The target is an ATP synthase F1 complex delta/epsilon subunit N-terminal domain-containing protein from unclassified Candidatus Omnitrophota.

Target sequence: MSYQLQIITPQGKAYENQIEHAEVPAESGYFGVLSNHAPLLSSSAGGRLTLREKGGKTRVFSVGPGFFETRKNQAVLMTESFSEKN

Starting nanobody, numbered sequentially along the chain: QVQLQESGGGLVQAGGSLRLSCAASGTSFSTNPAGWYRQAPGKEREFVATIVYNGSTLYADSVKGRFTISRDNAKNTVYLQMNSLKPEDTAVYYCAVLKITSNSRYYWGQGTQVTVSS

Folding the sequences together gives this model.
């Protein structure tokens, strides 16, 4: 089961893919996001963002603070900064 | 079509205050994140503040405690109250809205100049 994730910064769309799971940094830990249709809007802390893409590949990013929103089997992370960690 | 119109910019002495307004048509601030960005000459556009539909806000560290973003949904207008202004706040200020769809994108106003003299 997968959903679309868009990651948007002030400079534009930094990431778009179908993903199975997102682990999003919160103030005191992490919260996980699987496919769902219920609306969710949550603040996110800056830090490590871990995504499992459709097909099972795991990728890790560094993000700034922002907001994470889900609706209708899609998600948007609005963040100040975004970079991939290798 | 989405249109954003900023107003309220001007010249002010350091320590002063200004209030910016951004009126929107073709989209709603009640359902889409909105914010303010600024660009000084020779620099990249930078984030200042955002407000999301449930009223939650986020600020750049450089403006925390001095600037306040707010929204009036009945007027479809977003505001930026800028207090304790510094010369470093001199920039063109842009209103923006992130229209969330299957292909989300920002829409931008034309900008309003804020000049803070020392």
């Amino acid at each position: 089961m997968s959903y679309q994730l868009q990651i948007i910064t002030p400079q534009g769309k930094a990431y778009e893919n179908q993903i199975e799971h997102a682990e999003v940094p919160a103030e005191s830990g992490y919260f996980g996001v699987l496919s769902n249709h219920a609306p969710l809007l949550s603040s996110s802390a800056g830090g490590r963002l871990t995504l499992r893409e459709k097909g099972g590949k795991t990728r890790v990013f560094s993000v700034g603070p922002g907001f994470f929103e889900t609706r209708k089997n899609q998600a948007v992370l609005m963040t100040e900064s975004f970079s991939e960690k290798n | 079509q989405v249109q954003l119109q900023e107003s309220g910019g001007g010249l002010v002495q350091a320590g002063g205050s200004l209030r910016l307004s951004c009126a929107a048509s073709g989209t709603s601030f009640s359902t889409n994140p909105a914010g303010w960005y600024r660009q000084a000459p020779g620099k990249e556009r930078e984030f200042v503040a955002t407000i999301v539909y449930n009223g939650s806000t986020l600020y750049a560290d450089s403006v925390k405690g001095r600037f306040t973003i707010s929204r009036d949904n009945a007027k479809n207008t977003v505001y930026l109250q800028m207090n304790s202004l510094k010369p470093e706040d001199t920039a063109v200020y842009y209103c923006a809205v992130l229209k969330i769809t299957s292909n989300s994108r920002y829409y931008w106003g034309q900008g309003t100049q804020v000049t803070v003299s020392s």

Every structure and outcome here is a prediction, and none rests on a binding measurement.

## Step 1: Positions 50, 98 and 101

The binder takes three changes: Thr50 to Ile in CDR2, and Leu98 to Phe and Thr101 to Ser in CDR3. The variant ranks lower than the starting design, which remains the parent. Phe98 adds target Val76 to its contacts, but binder positions 50 and 56 lose target Phe67, and binder Ser102 loses its backbone hydrogen bond to target Gln4. No single change can be blamed.

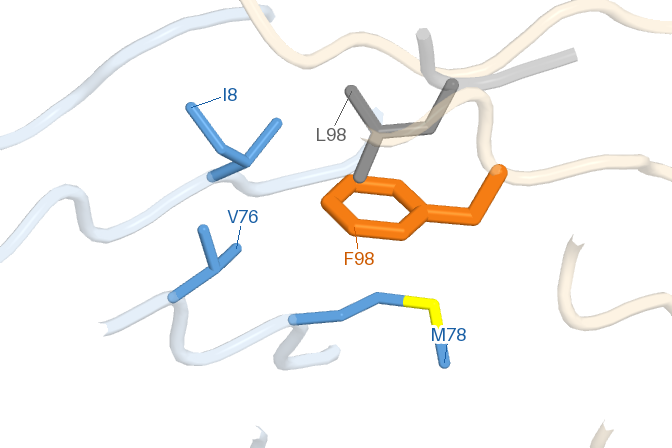
Leu98 to Phe, with the old side chain gray, the new one orange and target Ile8, Val76 and Met78 blue. Throughout, dashed lines are the polar contacts of just the one model drawn; the discussion ignores those that don't recur across predictions.

## Step 2: Position 106

Changing Tyr106 to Phe in CDR3 leaves computed binding about level, and the parent stays. The ring still lies against target Ile8, Thr9 and Pro10 and also reaches Met78, suggesting that the hydroxyl is dispensable.

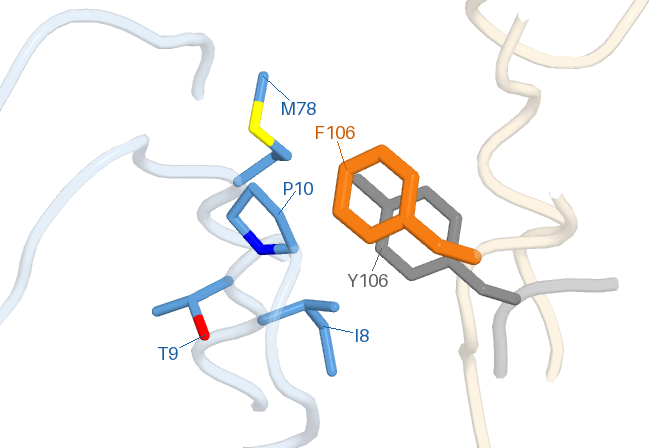
Tyr106 to Phe beside target Ile8, Thr9, Pro10 and Met78.

## Step 3: Position 100

Ile100 to Asn, also in CDR3, underperforms in silico. Isoleucine rests against target Arg71, whereas asparagine hydrogen-bonds to target Glu69 and touches Val76. The new bond may not repay the cost of taking a polar amide out of water.

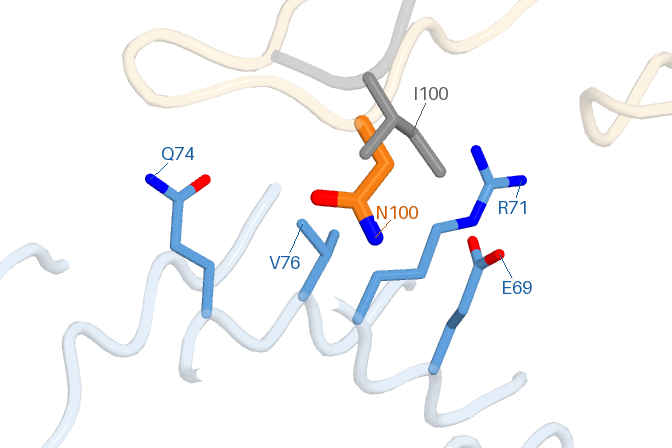
Ile100 to Asn with target Glu69, Arg71, Gln74 and Val76.

## Step 4: Position 58

With Leu58 to Ser in CDR2, the modelled interface deteriorates. Leucine spans target Pro65 and Phe67, but serine reaches only Phe67, so length probably matters here.

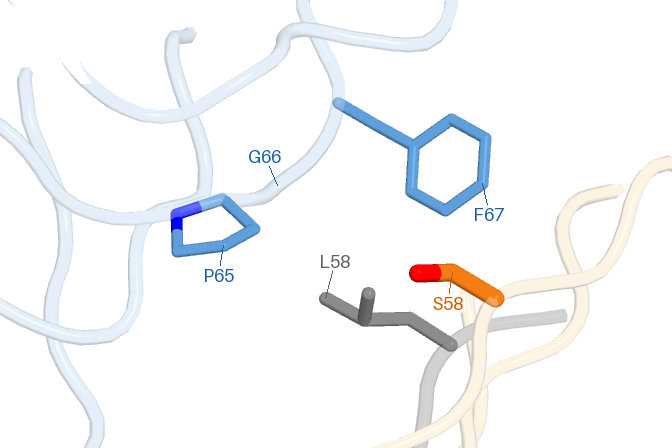
Leu58 to Ser near target Pro65, Gly66 and Phe67.

## Step 5: Position 106

Tyr106 to Ala ranks lower. Alanine only grazes target Ile8 and Met78, and target Pro10 loses both the ring and its contact with binder Tyr37. Read alongside step 2, this points to the ring as the useful part of tyrosine.

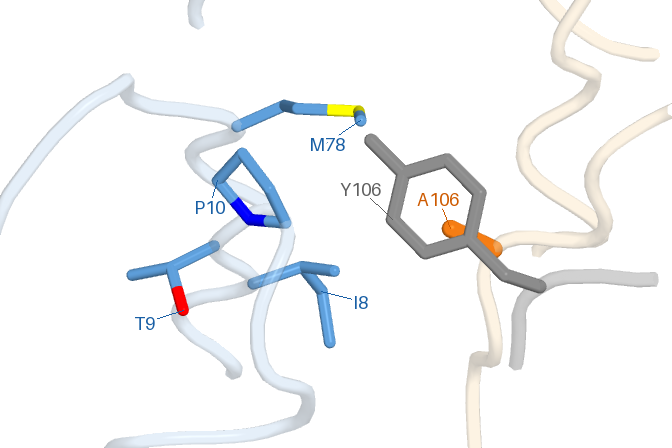
Tyr106 to Ala with target Ile8, Thr9, Pro10 and Met78.

## Step 6: Positions 33, 57 and 106

Pro33 to Arg in CDR1, Thr57 to Gln in CDR2 and Tyr106 to Phe together make the design less likely to bind, by the model. Arg33 forms a salt bridge with target Glu69, but proline's contact with target Met78 goes, as does some CDR2 packing against target Leu41 and Phe67. Since Phe106 alone is neutral, the cost probably involves one or both of the other changes.

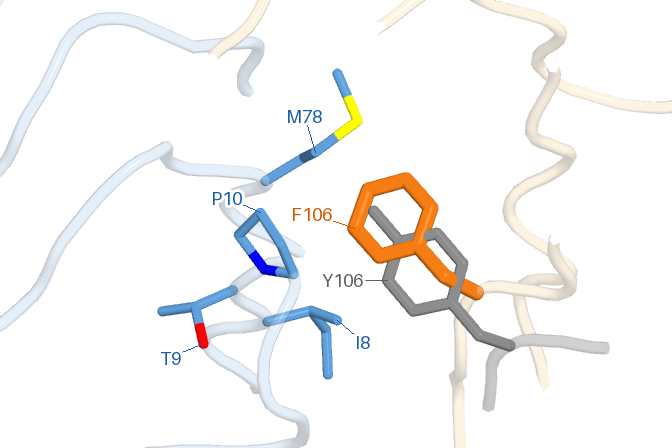
Tyr106 to Phe near target Ile8, Thr9, Pro10 and Met78.

## Step 7: Position 58

With Leu58 to Arg, computed binding goes up, and this variant becomes the parent. Arginine gives up leucine's contact with target Phe67, but keeps Pro65 and adds a salt bridge to Glu80. It plausibly suits the site because its long hydrocarbon stem can pack while its charged tip meets the acid.

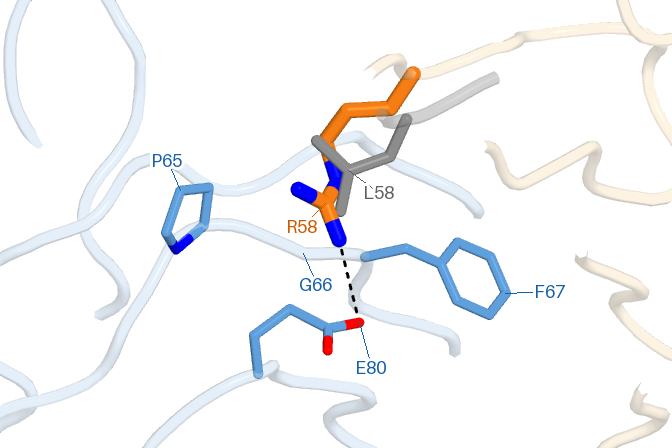
Leu58 to Arg with target Pro65, Gly66, Phe67 and Glu80.

## Step 8: Positions 53, 58 and 102

Combining Tyr53 to Ile and Arg58 to Asp in CDR2 with Ser102 to His in CDR3 gives a design that ranks far lower. The model cannot place it reliably, so there are no new contacts to read. Aspartate could repel target Glu80, though the other changes may also contribute.

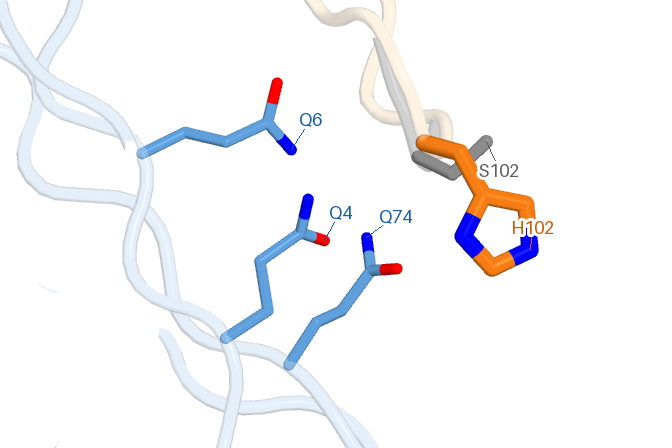
Ser102 to His beside target Gln4, Gln6 and Gln74.

## Step 9: Position 102

Ser102 to Arg ranks about the same as the parent and is not kept. The backbone hydrogen bond to target Gln4 persists, joined by another to Gln6. Bonding through the main chain may explain why such different side chains serve equally well.

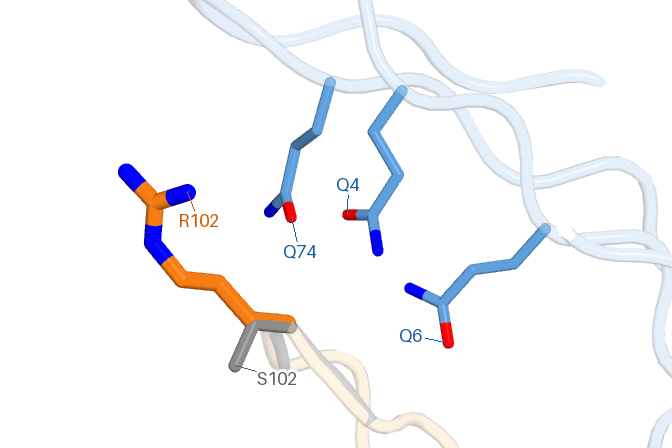
Ser102 to Arg beside target Gln4, Gln6 and Gln74.

## Step 10: Positions 33, 101 and 102

A variant with Pro33 to Ala, Thr101 to Ala and Ser102 to Arg outperforms the parent in silico, and all three changes carry forward. Ala33 only brushes target Met78, which binder Ile100 now contacts. Ala101 keeps its backbone bond to target Gln6, and that of position 102 moves from target Gln4 to Gln6. Binder Thr31 loses its bond to target Arg71. The loops may settle more favorably, but the contacts offer no clear explanation, and no one change earns the credit.

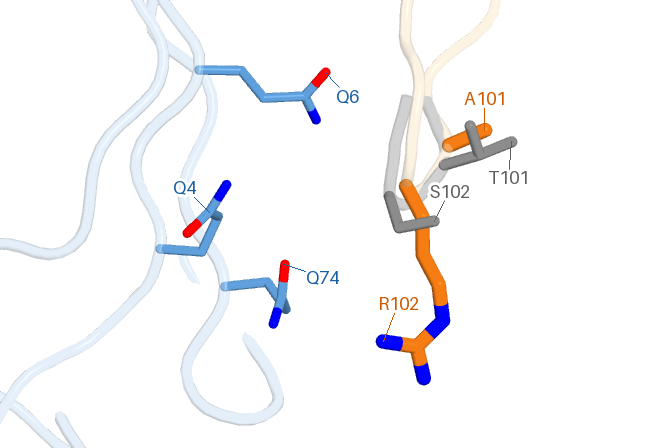
Ser102 to Arg and Thr101 to Ala with target Gln4, Gln6 and Gln74.

## Step 11: Position 52

Val52 to Phe in CDR2 sends computed binding sharply down. Valine fits against target Leu41 and Phe67, while the variant has no dependable docking position. The ring is probably too bulky for this space.

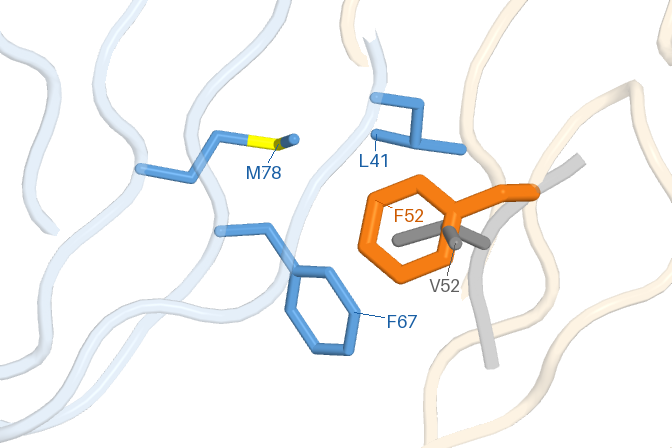
Val52 to Phe near target Leu41, Phe67 and Met78.

## Step 12: Position 100

After Ile100 to Val, the modelled interface deteriorates greatly. Valine touches target Val76 instead of Met78, and binder Tyr37 no longer rests against target Glu80. Together with step 3, this suggests that the position needs both nonpolar character and isoleucine's reach.

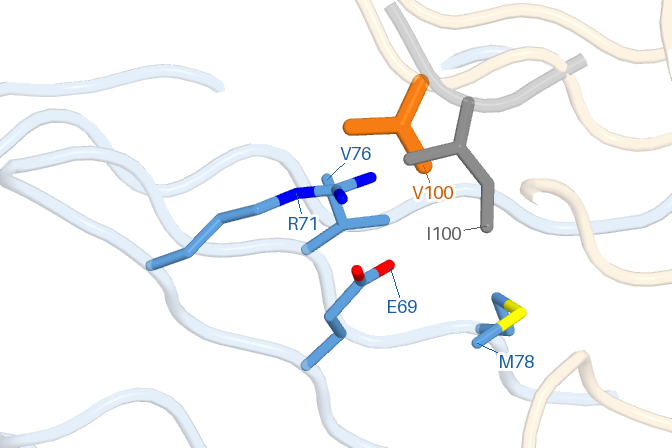
Ile100 to Val with target Glu69, Arg71, Val76 and Met78.

## Step 13: Position 106

Tyr106 to Thr underperforms badly in silico. No trustworthy arrangement of the complex emerges. Threonine retains a hydroxyl, but is presumably too short to cover target Ile8, Thr9 and Pro10 as the ring does.

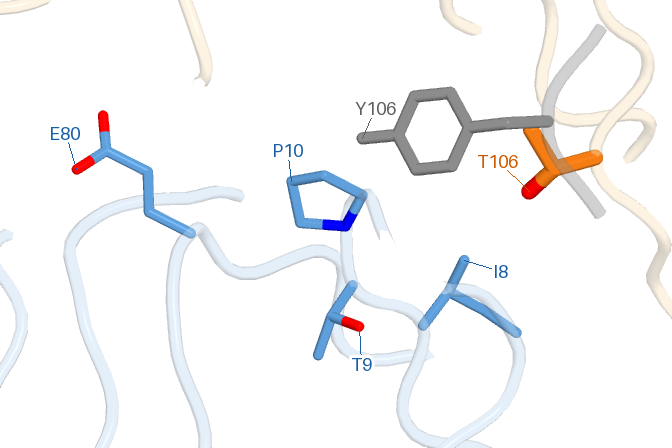
Tyr106 to Thr beside target Ile8, Thr9, Pro10 and Glu80.

## Step 14: Position 58

Arg58 to Leu restores the starting residue and ranks far lower. Leucine lies against target Pro65, Gly66 and Phe67, but cannot make arginine's salt bridge to Glu80 or its hydrogen bond to the Pro65 backbone. Binder Ile100 also loses target Met78. As in step 7, the polar tip appears to supply something packing alone cannot.

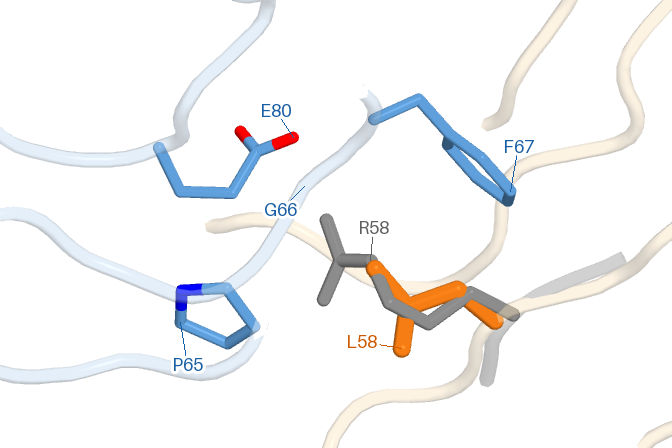
Arg58 to Leu with target Pro65, Gly66, Phe67 and Glu80.

## Step 15: Position 106

Tyr106 to Pro makes the design far less likely to bind, by the model. Its placement on the target becomes uncertain. Proline removes the aromatic surface that covers target Ile8 through Pro10 and may also distort the CDR3 backbone.

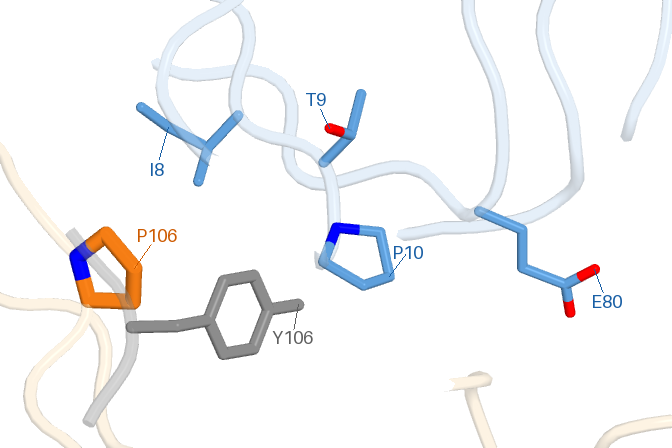
Tyr106 to Pro near target Ile8, Thr9, Pro10 and Glu80.

## Step 16: Positions 53, 58 and 104

With Tyr53 to Arg, Arg58 to Leu and, in CDR3, Ser104 to Gly, computed binding falls steeply. Arg53 replaces tyrosine's hydrogen bond to target Glu69 with a salt bridge, but sits near the like charge of target Arg71. Gly104 keeps only the backbone bond to target Gln6, losing serine's side-chain bond and its contact with target Ile8. Leu58 is very costly alone in step 14, so the share of the other changes is unknown.

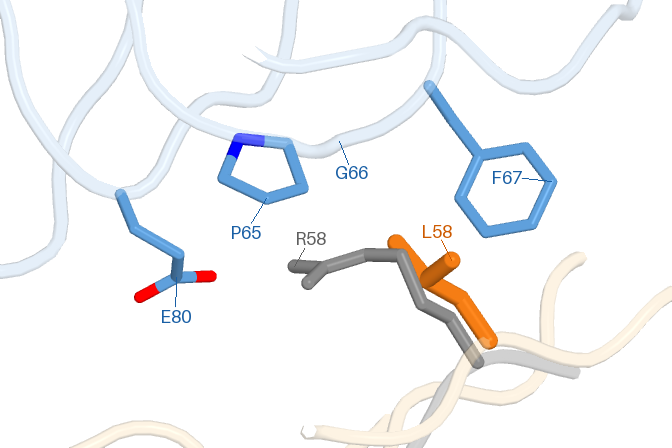
Arg58 to Leu beside target Pro65, Gly66, Phe67 and Glu80.

## Step 17: Position 98

Leu98 to Asp ranks far below the parent. Leucine nestles against target Ile8 and Met78, whereas the variant cannot be docked with confidence. Burying a charge against these nonpolar side chains is the likely penalty.

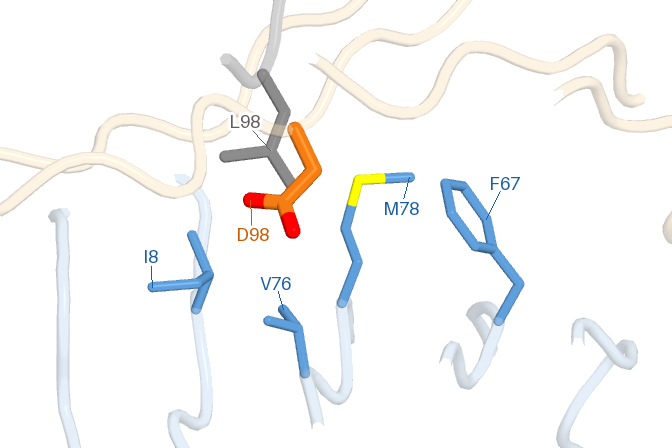
Leu98 to Asp with target Ile8, Phe67, Val76 and Met78.

## The resulting design

The best design is the parent from step 10, which ranks far higher than the start and has a confidently predicted interface. It carries Pro33 to Ala, Leu58 to Arg, Thr101 to Ala and Ser102 to Arg.

Final sequence: QVQLQESGGGLVQAGGSLRLSCAASGTSFSTNAAGWYRQAPGKEREFVATIVYNGSTRYADSVKGRFTISRDNAKNTVYLQMNSLKPEDTAVYYCAVLKIARNSRYYWGQGTQVTVSS

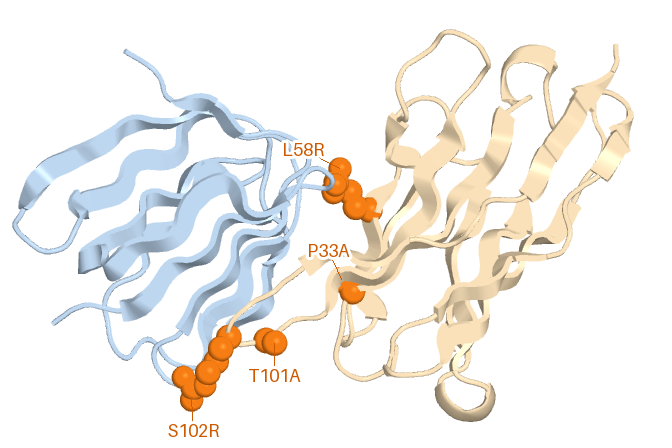
The final complex, with the target pale blue, the binder pale orange and side chains that differ from the start as orange spheres.

## What the target asks of a binder

The predictions favor closely fitted nonpolar packing: binder Leu98 against target Ile8 and Met78, binder Ile100 against target Met78, and a compact valine at binder position 52 against target Leu41 and Phe67. Binder position 106 does best with an aromatic ring, tyrosine or phenylalanine, across target Ile8 through Pro10.

Among polar contacts, the clearest preference is for arginine at binder position 58, paired with target Glu80. Binder positions 101, 102 and 104 hold target Gln6 through backbone hydrogen bonds, and position 102 accepts either serine or arginine.

The predictions disfavor a bulky ring at binder position 52, leucine or serine at 58, an acid at 98, a shorter or polar residue at 100, and loss of the aromatic ring at 106.